User: The target is an N-acetyltransferase from Pontibacter: MEFLIRLATPQDMPWINAQYRTVQFQESELHHEIILLATNGGQPAGMGRLVKVSDEVLELGGMFVCEPYRGSGLARKLVKALLEKAGPKTIYCLPFAHLRAFYESCGFEPVADHASVPGKVLEKWTWCNQTYPDKTLLLTQQT
The starting minibinder is: MTEEERRAILAFYRYYSEVMYRYFRLTGAGRYRPRRLTPEQEAEAARLRRTFLSAKDDPRYRRVVREARGETN

Backbone model:
């Protein structure tokens, strides 16, 4: 398998958001997000996003890999590409607990002091834990 | 699990997902730029939220949500 990873265009958004709806994720918007789409032979294979929290802070998330490509390493390639696009920022991710080892292997670590976390990120983390049945973690890295 | 049982659980998941997405679109929940709502929109948001949160603790719903997500997050 050979994946091409590129920026999403407005034309990609109906498909991207259709996939997010299958997994109960909030839909993406290009105005406030960097969205990467992976393709295999011109077919959509997965995506992920960076959502702006502030000028210095981003959230990495929205990781979706189509079923045929699960276990292929595509999620890791997408995270790496997103981190490169982020530049020197503080990055948070809010993954479900069973994904801890994966995100830690990508350089994320548990937040040591919640008092240092932007209030908007803490609000989303709380909201995720109230909304989804699975426990949501709060992880970070400095890029 | 039978195919009829799987189909019914999937229909249940789709129904509550639709309610959840109406809530997301109305409120901007989970975004870093919350929407301001009129009192009428606040009442509708509260109703939608009560509906999909009532499903959160249902064991069938929880199982289907986990199965649908796979390696997604």
């Amino acid at each position: 398998m050979e994946f091409l990873i590129r920026l999403a265009t407005p034309q990609d958004m109906p498909w991207i958001n259709a996939q997010y709806r299958t997994v109960q994720f909030q839909e993406s918007e290009l105005h406030h997000e960097i969205i990467l789409l992976a393709t295999n032979g011109g077919q959509p294979a997965g995506m992920g996003r960076l959502v702006k929290v502030s000028d210095e802070v981003l959230e990495l998330g929205g990781m979706f890999v189509c079923e045929p490509y699960r276990g292929s390493g595509l999620a890791r390639k997408l995270v790496k590409a997103l981190l490169e696009k982020a530049g020197p920022k503080t990055i948070y991710c809010l993954p479900f607990a069973h994904l801890r080892a994966f995100y830690e292997s990508c350089g994320f670590e548990p937040v040591a002091d919640h008092a240092s976390v932007p209030g908007k990120v803490l609000e989303k983390w709380t909201w995720c834990n109230q909304t989804y049945p699975d426990k949501t973690l709060l992880l970070t890295q400095q890029t | 699990m039978t195919e009829e049982e799987r189909r019914a659980i999937l229909a249940f998941y789709r129904y509550y997902s639709e309610v959840m997405y109406r809530y997301f679109r109305l409120t901007g929940a989970g975004r870093y730029r919350p929407r301001r709502l009129t009192p009428e929109q606040e009442a509708e948001a509260a109703r939608l939220r009560r509906t999909f949160l009532s499903a959160k603790d249902d064991p069938r719903y929880r199982r289907v949500v986990r199965e649908a997500r796979g390696e997604t997050n």

Where do they meet?

Model: The binder's first helix lies against target residues 21 to 27, and the following loop reaches target Glu29, Val51, Val53 and Lys124. Its other helices meet target residues 129 to 134, and its tail lies near target Phe96. Every structure and binding effect here is computed, not measured. Each step makes replacements in the template, the best binder so far.

User: Does Lys56 to Arg undermine what the template does well?

Model: No, it is predicted to keep pace. Both side chains hydrogen-bond to the target backbone at Asn129 and Gln130. Arginine adds a bond to target Tyr132 but stops touching Thr131. Lys56 stays.

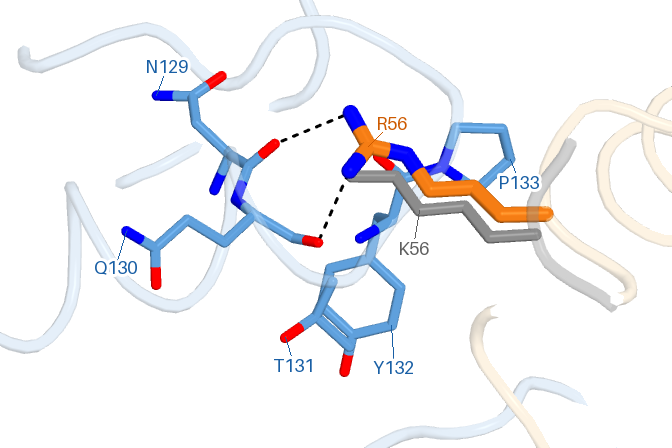
Lys56 to Arg beside target Asn129 to Pro133, with the old side chain gray, the new one orange and target residues blue. Throughout, dashed lines are the polar contacts of just the one model drawn; a bond that most other predictions lack is treated as absent in the text.

User: What's the likely effect of Arg25 to Lys?

Model: Likely a gain in binding. This first-helix arginine forms a salt bridge with target Glu27 but sits near the like-charged Arg21. Lysine keeps no steady contact, while binder Phe24 gains packing on target Gln24 and Phe25. Relief from repulsion may outweigh the lost bridge. Lys25 joins the template.

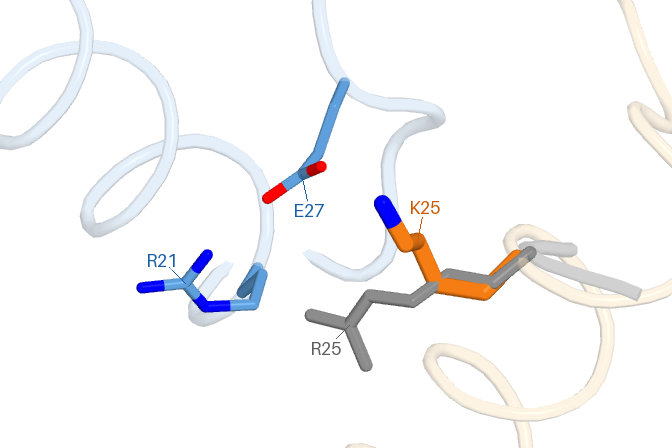
Arg25 to Lys, with target Arg21 and Glu27.

User: Does the binder hold the target better with Arg33 to Gly?

Model: No, worse, by prediction. This loop arginine pairs with target Glu29 and rests against His32. Glycine does neither and may also loosen the loop. Arg33 stays.

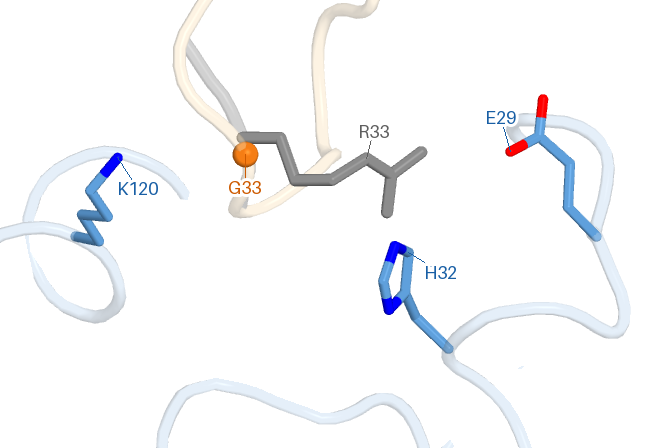
Arg33 to Gly, with target Glu29 and His32.

User: Do Phe52 to Tyr and Leu53 to Val push affinity up or down?

Model: Down, the predictions say. Both original second-helix residues touch target Thr131. Tyrosine keeps that contact, while the shorter valine only grazes target Gln130. Lost reach is plausible, but neither replacement is isolated, and neither is kept.

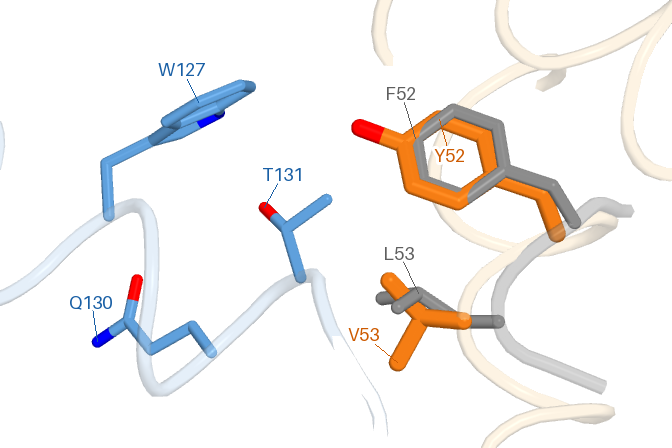
Phe52 to Tyr and Leu53 to Val, with target Gln130 and Thr131.

User: Do Tyr32 to Gln and Asn73 to Gln compromise binding?

Model: Yes, predicted binding falls sharply. Binder Tyr32 nestles among target Val51, Val53, Lys120, Val121 and Lys124 and hydrogen-bonds to Glu59; glutamine hardly makes contact. At the tail, Gln73 loses backbone bonds to target Met63 and Tyr103. Either loss could matter, and the template stands.

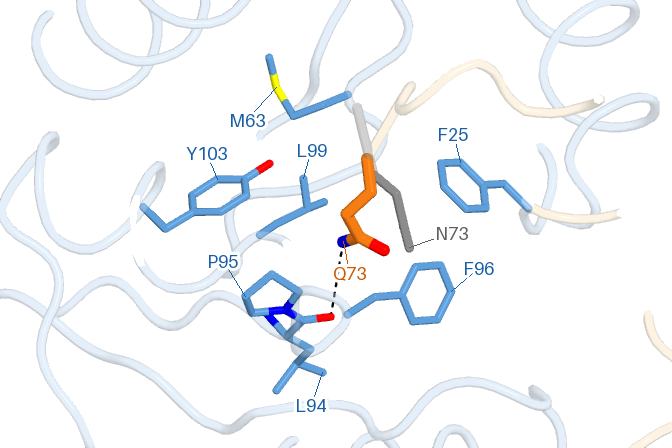
Asn73 to Gln, with target Met63, Phe96, Leu99 and Tyr103.

User: Do Ala68 to Val and Thr72 to Ser make the binder stick better?

Model: Yes, predicted binding improves. Ala68, in the third helix, only brushes the target, whereas Val68 makes a backbone hydrogen bond to target Arg70. In the tail, serine trades threonine's contacts with target Met63 for Phe25, still touching Phe64. The credit cannot be divided, and both enter the template.

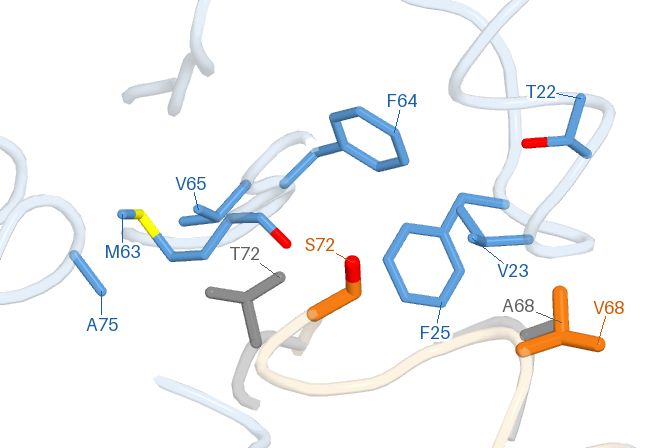
Ala68 to Val and Thr72 to Ser, with target Val23, Phe25, Met63 and Phe64.

User: Do Ser17 to Ala and Arg69 to Tyr undermine the template?

Model: Yes, heavily, in the model. Alanine still touches target Gln24 but lacks serine's hydrogen bond to it. Tyr69 keeps arginine's packing on target Val23, Phe25 and Phe96, and exchanges the Asp134 salt bridge for a bond to Gln24. This step cannot separate their effects, and both are dropped.

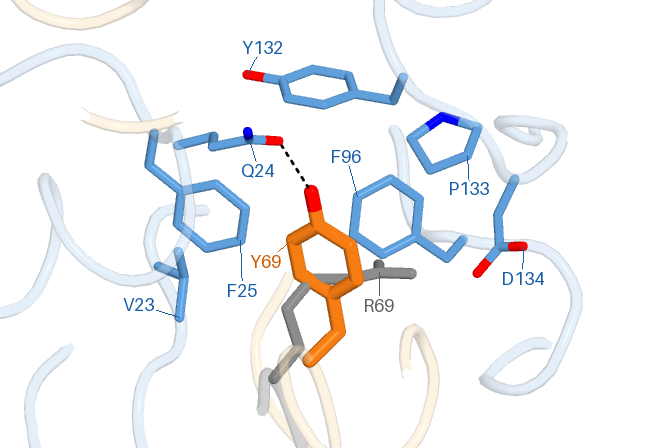
Arg69 to Tyr, with target Val23, Gln24, Phe25, Phe96 and Asp134.

User: What's the likely effect of Phe24 to Ser and Tyr32 to Thr?

Model: Likely a large loss in binding. Binder Phe24 covers target Gln24, Phe25, Gln26 and Trp127, and Tyr32 fills the site by target Val51. With small polar residues replacing both rings, the binder cannot be placed reliably, so new contacts are unknown. Both rings stay.

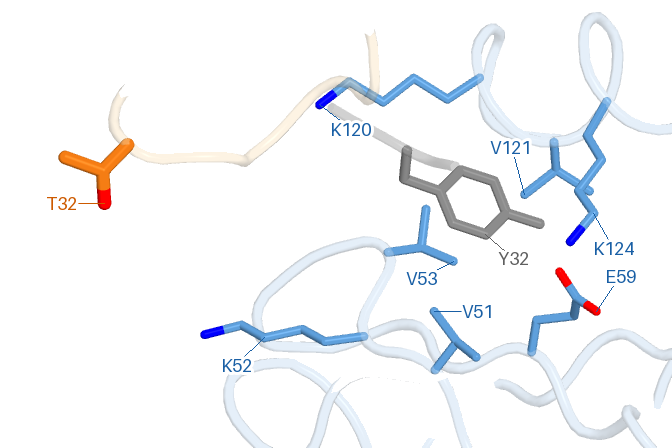
Tyr32 to Thr, laid onto the earlier design's pose, with target Val51, Val53, Glu59 and Lys124.

User: Is binding better with Phe24 to Ala and Arg49 to Lys?

Model: No, it is predicted to be far worse. Alanine loses all the ring's contacts. In the second helix, Lys49 hydrogen-bonds to target Gln130, which arginine only skims. The missing ring seems the likelier cause, though it is not isolated. Neither is kept.

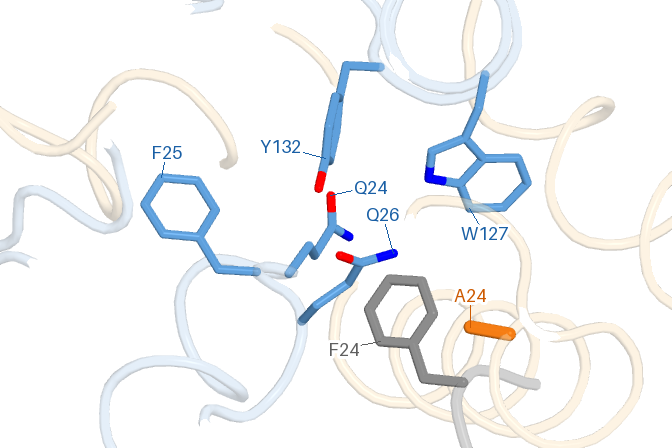
Phe24 to Ala, with target Gln24, Phe25, Gln26 and Trp127.

User: Does Arg69 to Tyr alone push affinity up or down?

Model: Down in the prediction, though less than alongside Ser17 to Ala. Tyrosine keeps the packing and bonds to target Val23 and Gln24, but the Asp134 bridge goes, as do binder backbone bonds to target Arg70. Arg69 stays.

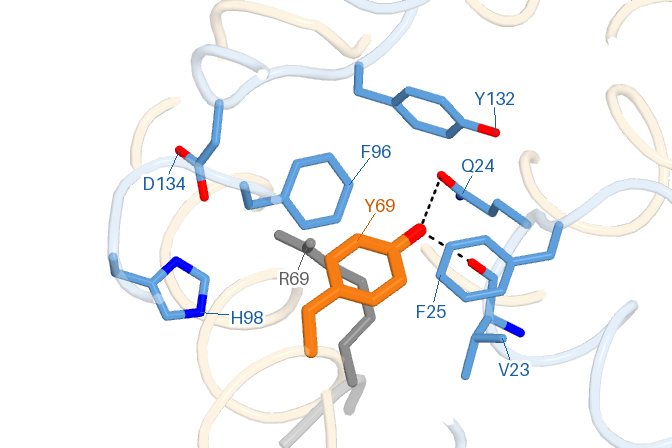
Arg69 to Tyr, with target Val23, Gln24, Phe96 and Asp134.

User: Does Arg69 to Gln compromise binding?

Model: No, it is expected to match the template, which is retained. Glutamine also bonds to target Val23 and Gln24 and gives up the Asp134 and Arg70 links. Those losses alone therefore don't explain tyrosine's result; a rigid ring may fit less well than a flexible chain.

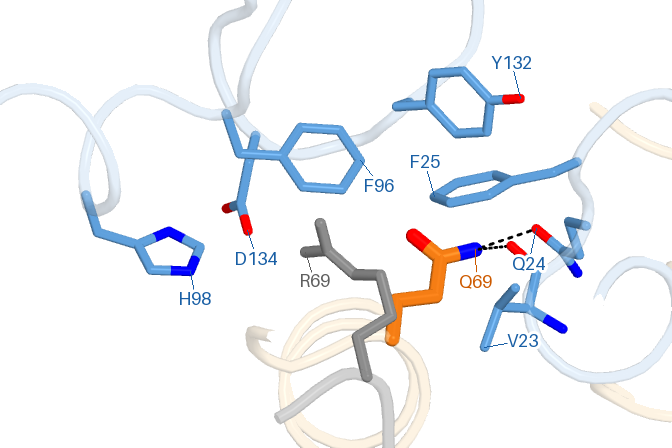
Arg69 to Gln, with target Val23, Gln24 and Asp134.

User: Do Arg31 to Leu and Arg49 to Gln make it stick better?

Model: No, predicted binding stays roughly level. In the loop, leucine keeps packing on target Gln26 but loses arginine's bonds to Gln26, Glu27 and Glu29. Gln49 makes no lasting contact where arginine made little. Those polar links seem dispensable, perhaps because water competes for them. The template is unchanged.

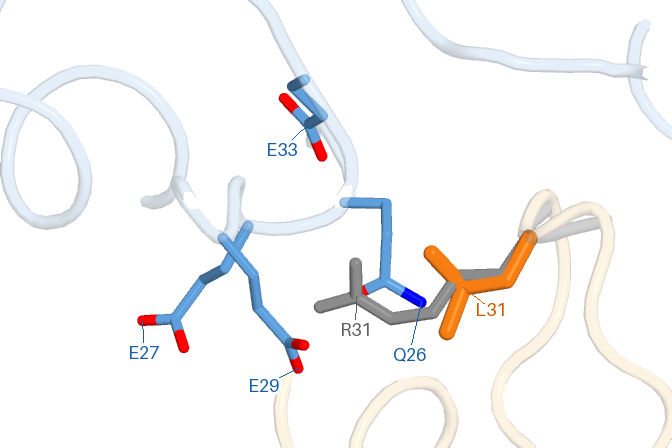
Arg31 to Leu, with target Gln26, Glu27 and Glu29.

User: Do Gly28 to Leu and Arg31 to Tyr undermine the template?

Model: Yes, severely, according to the model, which finds no trustworthy arrangement. Gly28 only grazes target Gln26, but glycine allows turns that leucine resists. Tyrosine might also crowd the site Arg31 occupies. Both explanations are inferences, and neither replacement is kept.

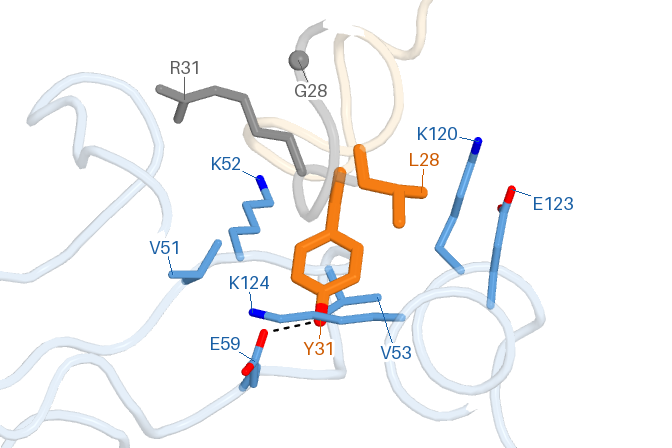
Gly28 to Leu and Arg31 to Tyr, with target Val51, Val53, Glu59 and Lys124.

User: What's the likely effect of Ala29 to Ser and Tyr32 to Trp?

Model: Likely a large drop in binding. Serine loses alanine's backbone bond to target Gln26 and its packing on Trp127. Tryptophan still touches target Val51 and Val53 but loses Glu59 and Val121. A larger ring without the hydroxyl may unseat the loop, though serine could contribute. Both are discarded.

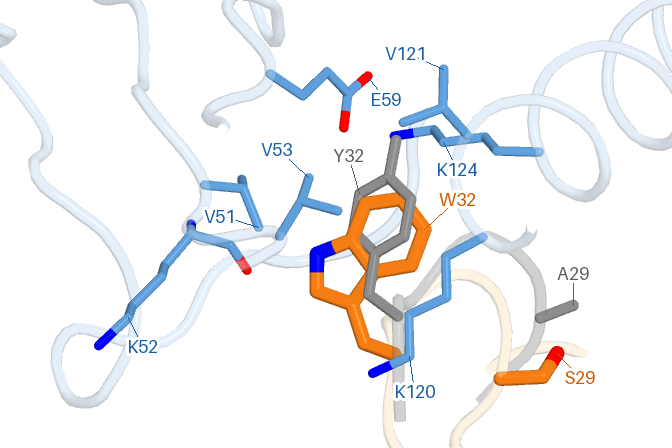
Ala29 to Ser and Tyr32 to Trp, with target Val51, Val53, Glu59 and Val121.

User: Is binding better with Phe12 to Gln and Val65 to Ala?

Model: Yes, it is predicted to be better. Neither residue at first-helix position 12 holds a target contact. In the third helix, alanine gives up valine's contact with target Pro133, which binder Tyr61 now touches. The contacts don't clearly explain the gain. Both join the template.

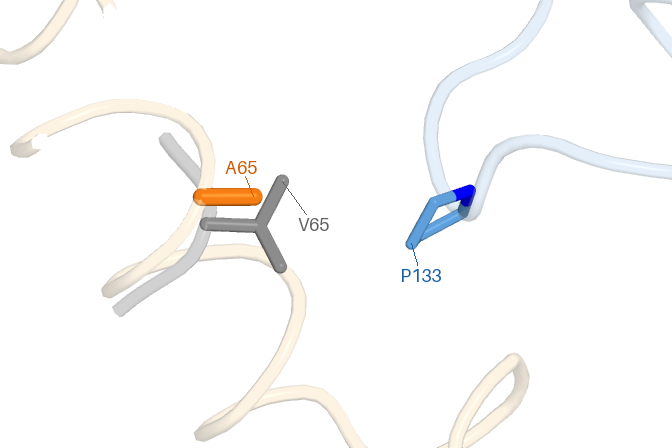
Val65 to Ala, with target Pro133.

User: Do Ser17 to Ala and Ala29 to Glu push affinity up or down?

Model: Neither direction, the predictions suggest. Alanine loses the hydrogen bond to target Gln24. The binder's new glutamate keeps Ala29's contacts and adds a hydrogen bond to target Trp127. The effects may cancel, or both may be small. The template stands.

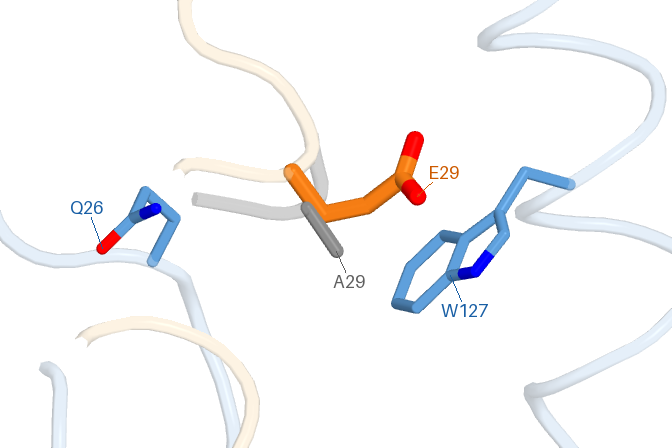
Ala29 to Glu, with target Gln26 and Trp127.

User: Do Tyr13 to Thr and Glu71 to Val compromise binding?

Model: Yes, greatly, by prediction. Threonine loses the first-helix tyrosine's hold on target Gln24. In the tail, valine exchanges glutamate's bond to target His98 and packing on Leu99 for contact with Met63. The binder shifts, and its Lys56 loses contacts with target Asn129 and Gln130. Either replacement could be responsible, and neither is kept.

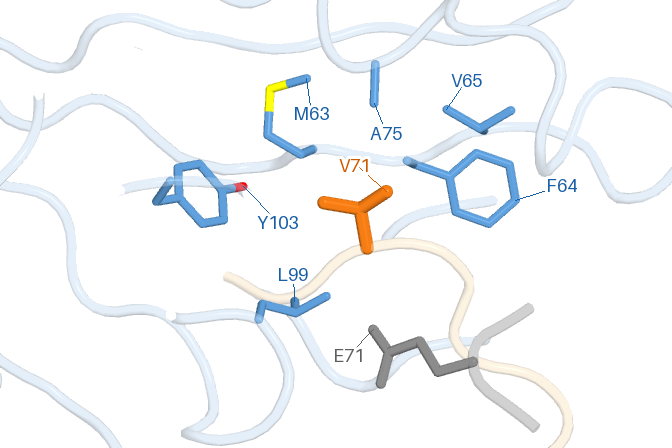
Glu71 to Val, with the old binder laid onto the new pose, near target Met63, Phe64 and Leu99.

User: Which design is best overall?

Model: The one carrying Arg25 to Lys, Ala68 to Val, Thr72 to Ser, Phe12 to Gln and Val65 to Ala. It has a confidently modelled interface and is predicted to bind far better than the start: MTEEERRAILAQYRYYSEVMYRYFKLTGAGRYRPRRLTPEQEAEAARLRRTFLSAKDDPRYRRVAREVRGESN

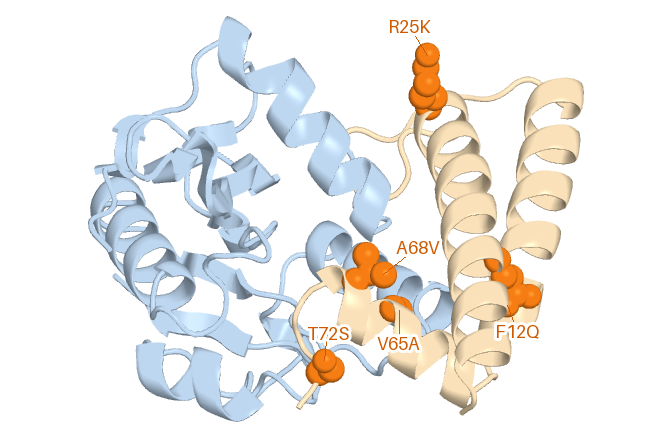
The final complex, target pale blue and binder pale orange, with side chains that differ from the start as orange spheres.

User: What does this target want from a binder?

Model: The predictions favor aromatic anchors: binder Phe24 against target Gln26 and Trp127, Tyr32 between the target's valines and lysines with its hydroxyl on Glu59, and Tyr13 on target Gln24. That evidence comes from paired replacements, as does the support for binder Gly28, Leu53 and Glu71.

They also favor binder Arg33 facing target Glu29, lysine over arginine at 25, lysine or arginine at 56, and a flexible polar chain at 69. Val68 with Ser72, and Gln12 with Ala65, are favored as pairs. They argue against shrinking the anchors, stripping the side chain from 33, putting tyrosine at 69 and, more tentatively, crowding the loop from 28 to 32 with bulkier residues.